Editing a minibinder against an IPExxxVDY family protein

The binder covers a helical patch of aromatic and charged side chains on its target, an IPExxxVDY family protein from Flavobacteriaceae, and extends over the neighbouring loops and strands. The structures and binding effects described here are computed, not measured, and may be mistaken.

Target sequence: MAIHRLLDDFEETEFTLIALHSHLEDYRLAYWLNKALNIRLSKAETIEIAAQKVFENFEWLNEQEDVMWNLVANTTYIQKKRRKAVFSLFEAEEQPVKGYLIPEMKKVDYFLKIDTEEMYLNISDITSKIQQIPNIITTYKVAANQLKSKTNLIF

Starting binder, 75 residues: MSRSRRARRRRQLRRVRRLIERLGGSLSEEELAFRILEELHGEPAPPDTRRQFERDPDFRKFVVEVARAKLRELQ

Predicted complex (target, then binder):
């Protein structure tokens, strides 16, 4: 019915989210995204969510087009130390634990978030250009409104 | 910011300060920046990343910018 189509139109007010699977370091990926997409990501303050999880973040506010770009890591490492009252002095707990910005998509390495109300985005063109970057395994648009953890992407 | 987050930041800052004290006088700014990023990441960069750093001056400048931004955030 028409209501279903109207709800789709309301979703156009949300940001665009693109998943990237890549083993590249965050700064190297940001560099290649800048070249591939002709954008100007730079290191910005990390994104912190509950449970002391901090995720690397690169950002560009294009004020002329009123578009905000963010490259955010989906994983972080949380150092936990637990003491075992136990058998061996060699069992110090220094193993890092992975935290996720979007836990329902644990295999995604990075998200590219594009927030604009006025600029048309050709998503297939964007993902095609990203795929040409060496060491990108795959990239695709994500329906952010369907994510349980979508509020973690409001920053 | 939680107390454990502050403690982690202090540990990272101490490691970076020790690195700068040990190597800063003998390294170019770009090489020092690269080493700071490796230290903050906790391991050496992959060889392919090291090769790009050695061969691409624009990448070296970007690495300096990133390292400076990360250091400002730690303080």
């Amino acid at each position: 019915m028409a209501i279903h189509r109207l709800l789709d139109d309301f979703e156009e007010t949300e940001f665009t989210l693109i998943a990237l699977h890549s083993h590249l370091e965050d700064y190297r990926l940001a560099y290649w995204l800048n070249k591939a997409l002709n954008i100007r990501l730079s290191k910005a303050e990390t994104i912190e969510i509950a449970a002391q999880k901090v995720f690397e973040n690169f950002e560009w506010l294009n004020e002329q087009e009123d578009v905000m770009w963010n490259l955010v890591a989906n994983t972080t490492y949380i150092q936990k130390k637990r003491r075992k009252a136990v058998f061996s002095l060699f069992e110090a707990e220094e193993q890092p634990v992975k935290g996720y910005l979007i836990p329902e998509m644990k295999k995604v390495d990075y998200f590219l978030k594009i927030d604009t109300e006025e600029m048309y985005l050709n998503i297939s063109d964007i993902t095609s250009k990203i795929q040409q970057i060496p060491n990108i395994i795959t990239t695709y648009k994500v329906a952010a409104n369907q994510l349980k953890s979508k509020t973690n992407l409001i920053f | 910011m939680s107390r454990s987050r502050r403690a982690r930041r202090r540990r990272q800052l101490r490691r970076v300060r020790r690195l700068i004290e040990r190597l800063g006088g003998s390294l170019s700014e770009e090489e020092l920046a690269f080493r700071i990023l490796e230290e903050l990441h906790g391991e050496p960069a992959p060889p392919d990343t090291r090769r790009q750093f050695e061969r691409d001056p624009d990448f070296r400048k970007f690495v300096v910018e990133v390292a400076r931004a990360k250091l400002r955030e730690l303080q």

The binder's third and fourth helices lie across target Y27, R28, Y31 and W32, and the fourth continues toward target K43 and T46. Each step edits the baseline, the best design so far, and is compared with it.

Step 1. What does A45N/T49I/E73P do? Binder A45, in a loop, grazes target E25 and Y27. Binder T49, in helix 3, hydrogen-bonds to target E25 and R28, while binder E73, in helix 4, forms a salt bridge with target K43 and hydrogen-bonds to target T46.

Result: The variant is far less likely to bind, by the model, and cannot be placed reliably. Isoleucine lacks threonine's hydroxyl, and proline removes a charge and disrupts helices, but the blame cannot be divided.

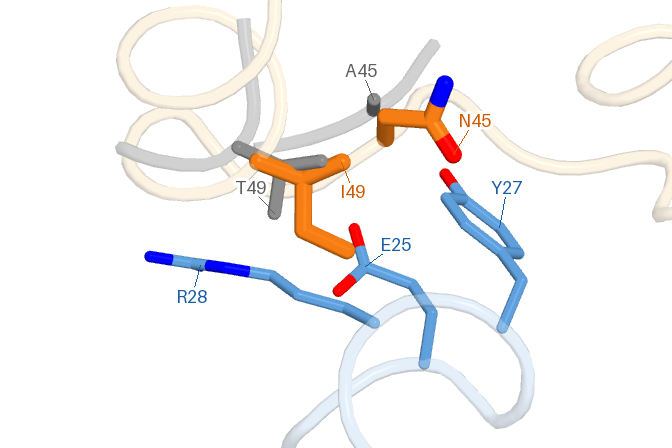
T49I and A45N, laid onto the earlier pose near target E25, Y27 and R28, with old side chains gray, new ones orange and target residues blue. In every panel, a dashed line is a polar contact in that particular model; some don't hold up in repeat predictions, and the text doesn't count them.

Step 2. How does D48Y/Q52W/A69W fare? In binder helix 3, D48 pairs with the charge of target R28, and Q52 hydrogen-bonds to target R28 and W32. Binder A69, in helix 4, rests against target K43.

Result: Binding is predicted to weaken greatly, and no dependable pose emerges. Three bulky rings may crowd the interface while displacing its polar contacts.

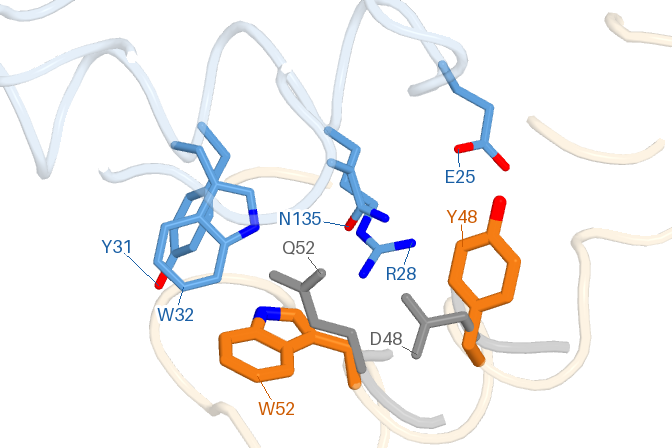
Q52W and D48Y with target E25, R28, Y31, W32 and N135.

Step 3. What follows from R8E? Binder R8, in helix 1, only brushes target Q52, I78 and Q79.

Result: The design is far inferior by the score. The glutamate lies against target Q79, and this small shift in contacts does not explain so large a loss.

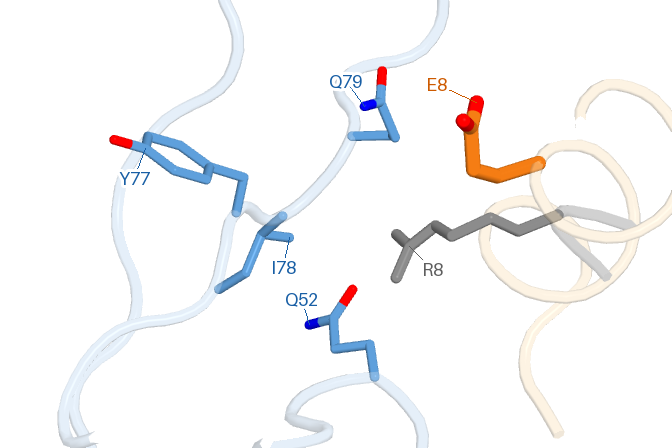
R8E with target Q52, Y77, I78 and Q79.

Step 4. What about P46L/D58Y/F62V? The binder's loop residue P46 touches target E25. In helix 4, binder D58 leans on target Y31, and binder F62 nestles among target Y27, A30, Y31 and F58.

Result: These edits are predicted to impair binding severely, leaving the binder's position uncertain. Valine may be too small to fill the ring's space, though the other edits could matter as much.

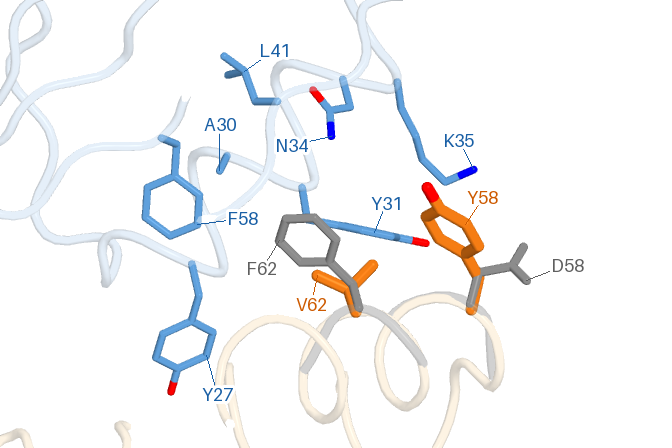
F62V and D58Y, laid onto the earlier pose near target Y27, A30, Y31 and F58.

Step 5. What does Q52H alone do? Binder Q52 lies against target R28 and W32 and hydrogen-bonds to both.

Result: It is predicted to strengthen binding and joins the baseline. Histidine keeps the hydrogen bond to target R28 and still touches W32, though no longer bonding to it, and it also reaches target Y31. A compact polar ring probably fits well here. Elsewhere, binder S4 loses its hydrogen bond to the target's own Q52.

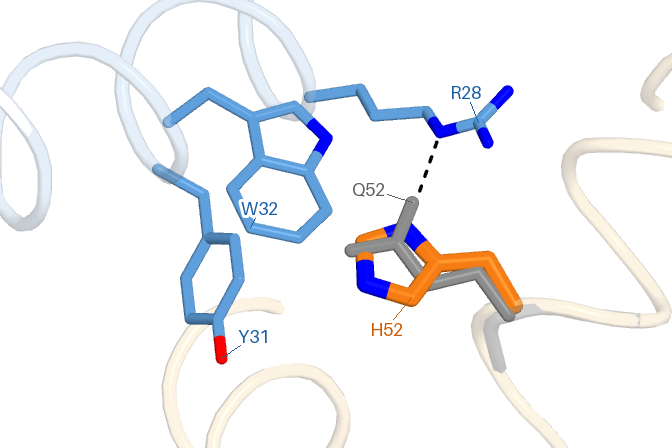
Q52H with target R28, Y31 and W32.

Step 6. How does T49Q compare? Binder T49 fits against target E25, Y27 and R28, hydrogen-bonding to E25 and R28.

Result: By the model, this variant is much less likely to bind. Glutamine hydrogen-bonds to target E25 and Y27, but loses the bond to R28 and the snug fit against the other two. The spot seems to need a short polar side chain.

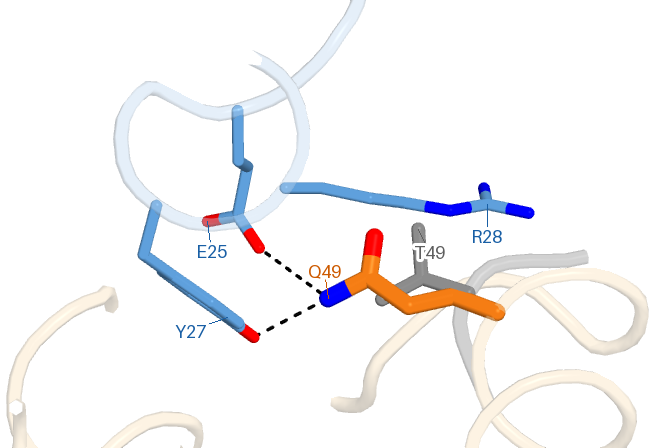
T49Q with target E25, Y27 and R28.

Step 7. What comes of R17E? Binder R17, in helix 1, has no lasting contact with the target.

Result: The variant is superior by the score, so R17E is carried forward. The glutamate makes no lasting contact either, but binder S4 regains its bond to target Q52 and binder H41 meets target Y27. The effect is presumably indirect, perhaps through less repulsion within an arginine-rich helix.

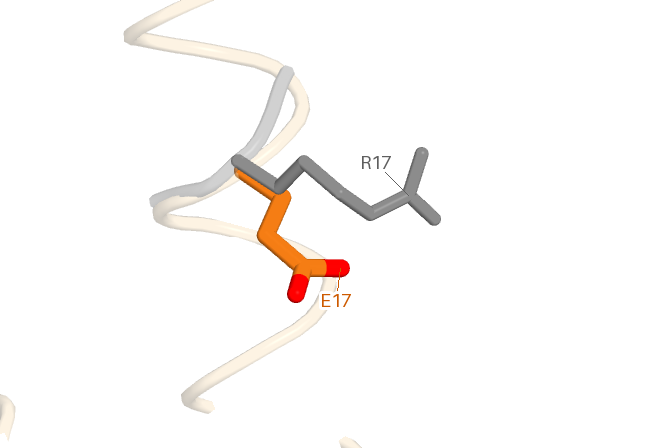
R17E, with no target residue near enough to be drawn.

Step 8. What happens with H52Y? Binder H52 hydrogen-bonds to target R28 and touches Y31 and W32.

Result: Predicted binding weakens. Tyrosine stays against target R28 and W32 but loses the hydrogen bond and the Y31 contact. Its larger ring may hold the polar group out of position.

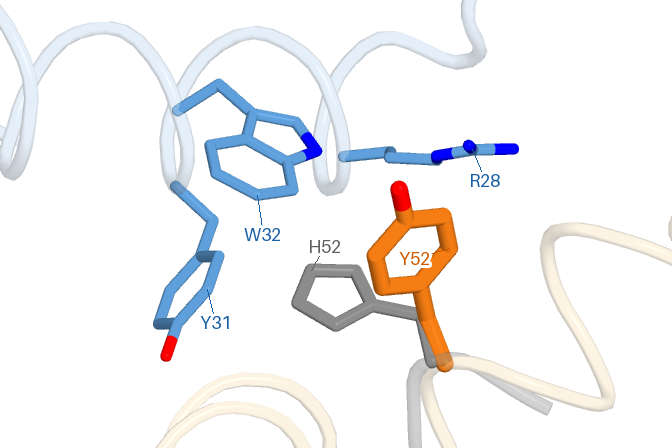
H52Y with target R28, Y31 and W32.

Step 9. What is the effect of D56V? Binder D56, in the loop before helix 4, sits against target Y31 and hydrogen-bonds to it.

Result: This single edit makes the design far less likely to bind, by the model, which finds no convincing placement. Valine cannot make that side-chain hydrogen bond, and its branching may also disturb the loop.

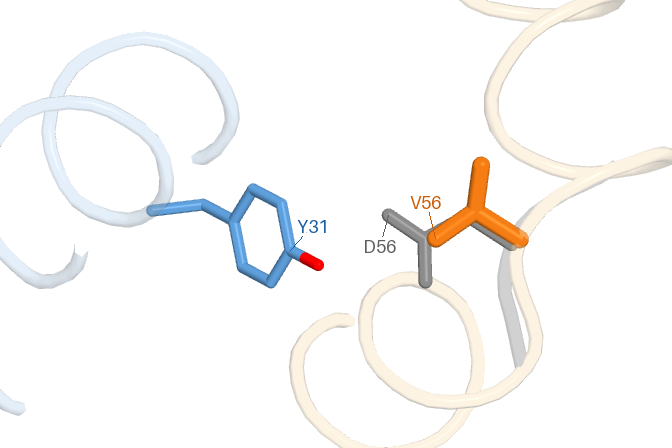
D56V, laid onto the earlier pose beside target Y31.

Step 10. How does A45M/D56F/E73G turn out? Binder A45 skims target E25 and Y27, binder D56 bonds to target Y31, and binder E73 engages target K43 and T46.

Result: The combination is predicted to impair binding greatly. Methionine settles against target Y27, but phenylalanine hardly reaches target Y31 and glycine makes no stable contact. Binder D58 gains bonds to target Y31 and K35, which apparently do not make up for the lost polar contacts. No edit can be singled out.

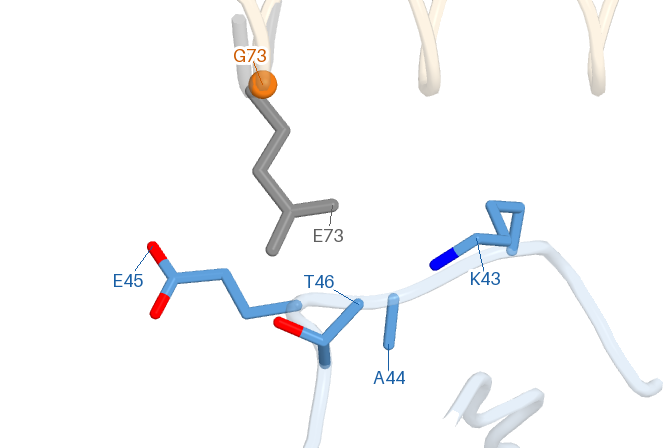
E73G with target K43, A44, E45 and T46.

Step 11. What does L37R bring? Binder L37, in helix 2, rests on target Y27.

Result: It is inferior by the score. Arginine keeps that contact and adds a salt bridge to target D26, but binder H41 slips off target Y27 and binder K70 off target K43. The new charge pair may not repay the disturbance around it.

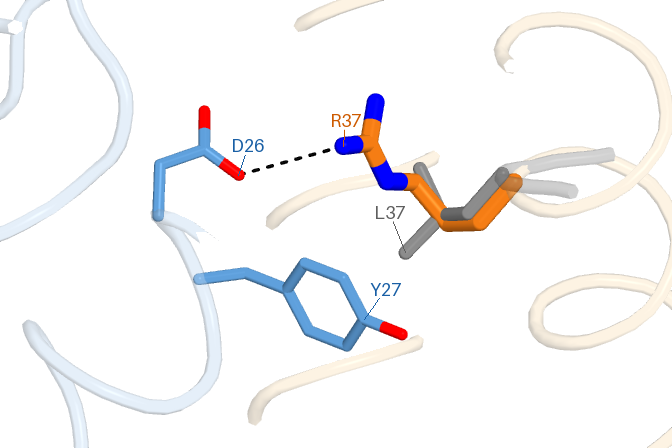
L37R with target D26 and Y27.

Step 12. Where does H52E lead? Binder H52 lies among target R28, Y31 and W32, hydrogen-bonded to R28.

Result: Predicted binding is about unchanged, and the baseline keeps histidine. Glutamate forms a salt bridge with target R28 and a hydrogen bond to target W32 while lying against both. These plausibly offset the lost contact with target Y31.

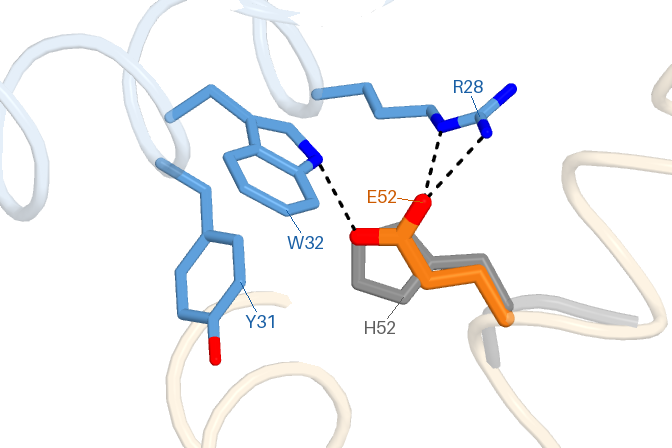
H52E with target R28, Y31 and W32.

Step 13. How about F62M? The ring of binder F62 is surrounded by target Y27, A30, Y31 and F58.

Result: The variant is less likely to bind, by the model. Methionine keeps these neighbours except Y27, and binder D56 and D58 no longer fit closely against target Y31. A flexible chain may support this cluster less well than a flat, rigid ring.

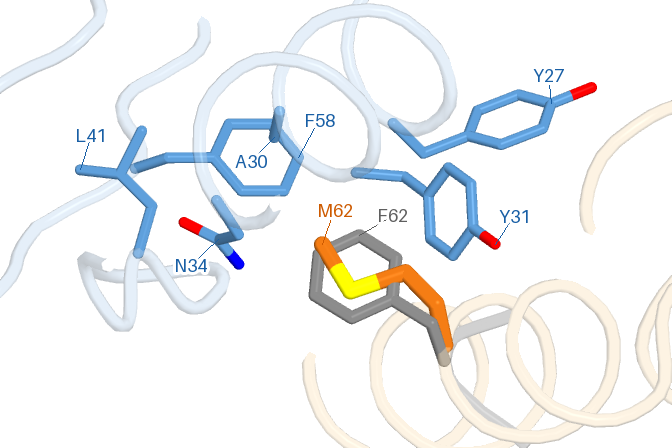
F62M with target Y27, A30, Y31 and F58.

Step 14. What does K70R do? Binder K70, in helix 4, touches target K43 and begins the series with salt bridges to target D26 and E56.

Result: The two designs are about level by the score, and lysine stays. Arginine retains the contact with target K43 and the bridge to E56, without one to D26. Either long, positive side chain appears to serve.

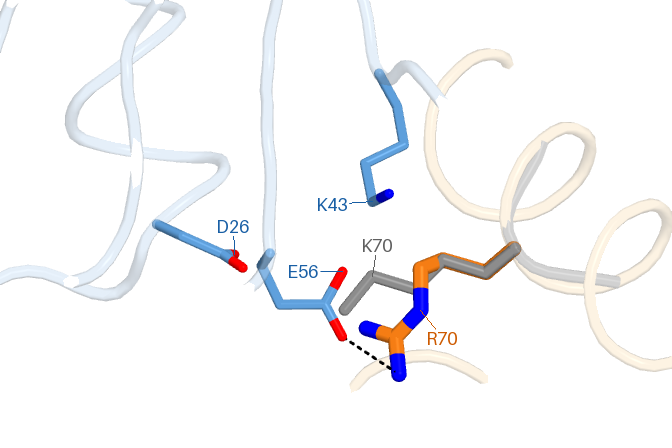
K70R with target D26, K43 and E56.

Step 15. What follows from A45H/H52D/F59M? Binder A45 lies at the fringe of target E25 and Y27, and binder H52 spans target R28, Y31 and W32. Binder F59, in helix 4, presses against target Y27, R28 and Y31.

Result: Together they are predicted to weaken binding sharply. The new histidine hydrogen-bonds to target Y27, but methionine loses touch with that ring. Aspartate pairs with target R28 without reaching Y31 or W32. Thinner coverage of the aromatic patch is a plausible cause, though the edits are not separated.

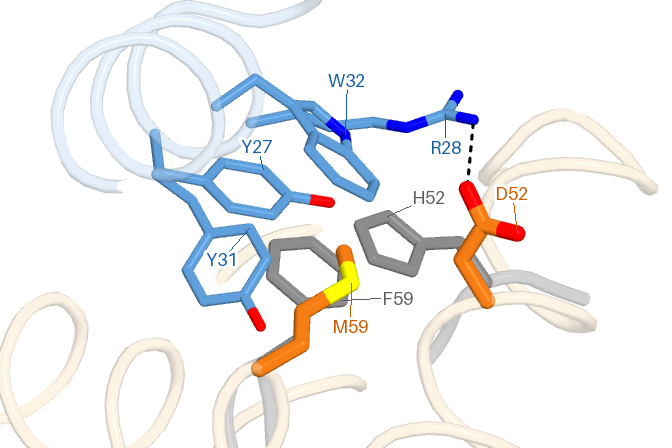
F59M and H52D with target Y27, R28, Y31 and W32.

Step 16. What is the effect of D48E? Binder D48 forms a salt bridge with target R28.

Result: The design is about as likely to bind as before, by the model, so aspartate remains. Glutamate preserves the bridge and also lies along target R28. Charge seems to matter more than length here.

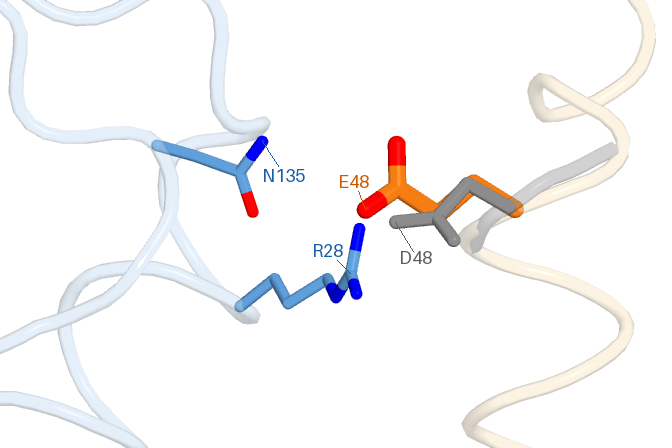
D48E with target R28 and N135.

Step 17. How does R5E/E29D/H41K fare? In the baseline, binder R5, in helix 1, hydrogen-bonds to target T46, pairs with target E48 and touches target V54. In helix 2, binder E29 has no persistent target contact, and binder H41 rests on target Y27.

Result: The set is predicted to improve binding, and all three edits enter the baseline. Binder E5 keeps only the contact with target V54, binder D29 stays clear, and binder K41 grazes target E25. Meanwhile binder S2 gains a hydrogen bond to target E48, and binder R9 one to target T46. The binder's N-terminal end may settle more favorably, but no single edit can take the credit.

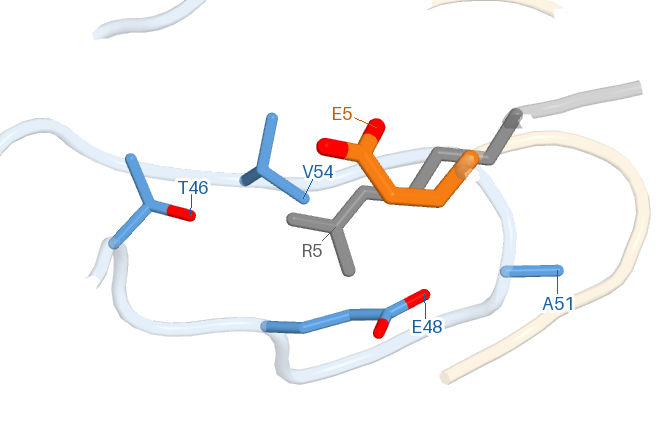
R5E with target T46, E48, A51 and V54.

Step 18. What comes of F62Y? Binder F62 still sits among target Y27, A30, Y31 and F58.

Result: Predicted binding hardly changes, and phenylalanine is retained. Tyrosine hydrogen-bonds to the backbone of target L41 and gives up the contact with target Y27. Methionine loses that same contact and fares worse, which suggests that the ring, perhaps helped by the new bond, is what counts.

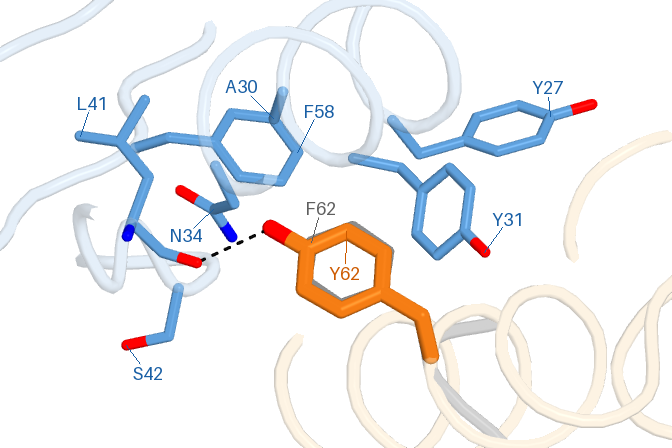
F62Y with target Y27, A30, Y31, L41 and F58.

The best design overall comes from step 17 and carries R5E/R17E/E29D/H41K/Q52H. It is far superior to the start by the score, and its interface is predicted with confidence.

Final binder: MSRSERARRRRQLRRVERLIERLGGSLSDEELAFRILEELKGEPAPPDTRRHFERDPDFRKFVVEVARAKLRELQ

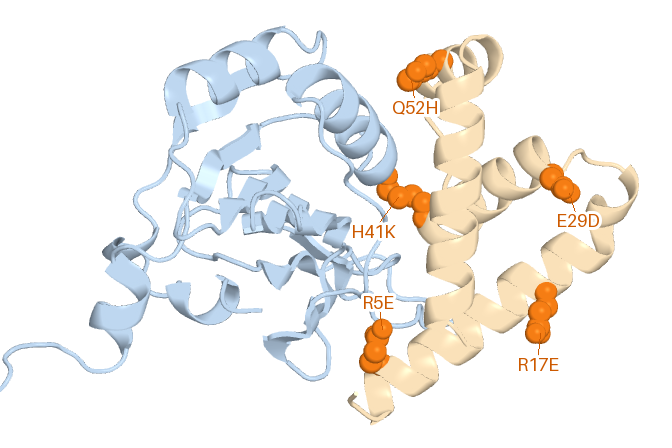
The whole final complex, with the target pale blue, the binder pale orange and side chains that differ from the start shown as orange spheres.

The predictions favor a hydrophobic core over target Y27, A30, Y31 and F58, supplied by binder L37, F59, F62, V63 and V66. Binder position 62 does best with an aromatic ring, either phenylalanine or tyrosine, and position 37 does better with leucine than with arginine.

Around that core, they favor polar side chains of the right reach. On the binder, that means an acid at 48 for target R28, threonine at 49 for target E25 and R28, histidine or glutamate at 52 for target R28 and W32, and aspartate at 56 for target Y31. Lysine or arginine at binder position 70 suits target E56. Binder E73 holds target K43 and T46 and looks worth keeping, although it is only ever replaced alongside other edits.

The changes to avoid, by these predictions, are glutamine in place of the binder's short T49, a large ring at its position 52 and a hydrophobic residue at 56. Charge in binder helix 1 has to be judged site by site: glutamate is favored at 17, belongs to a favorable set at 5, and is strongly disfavored at 8.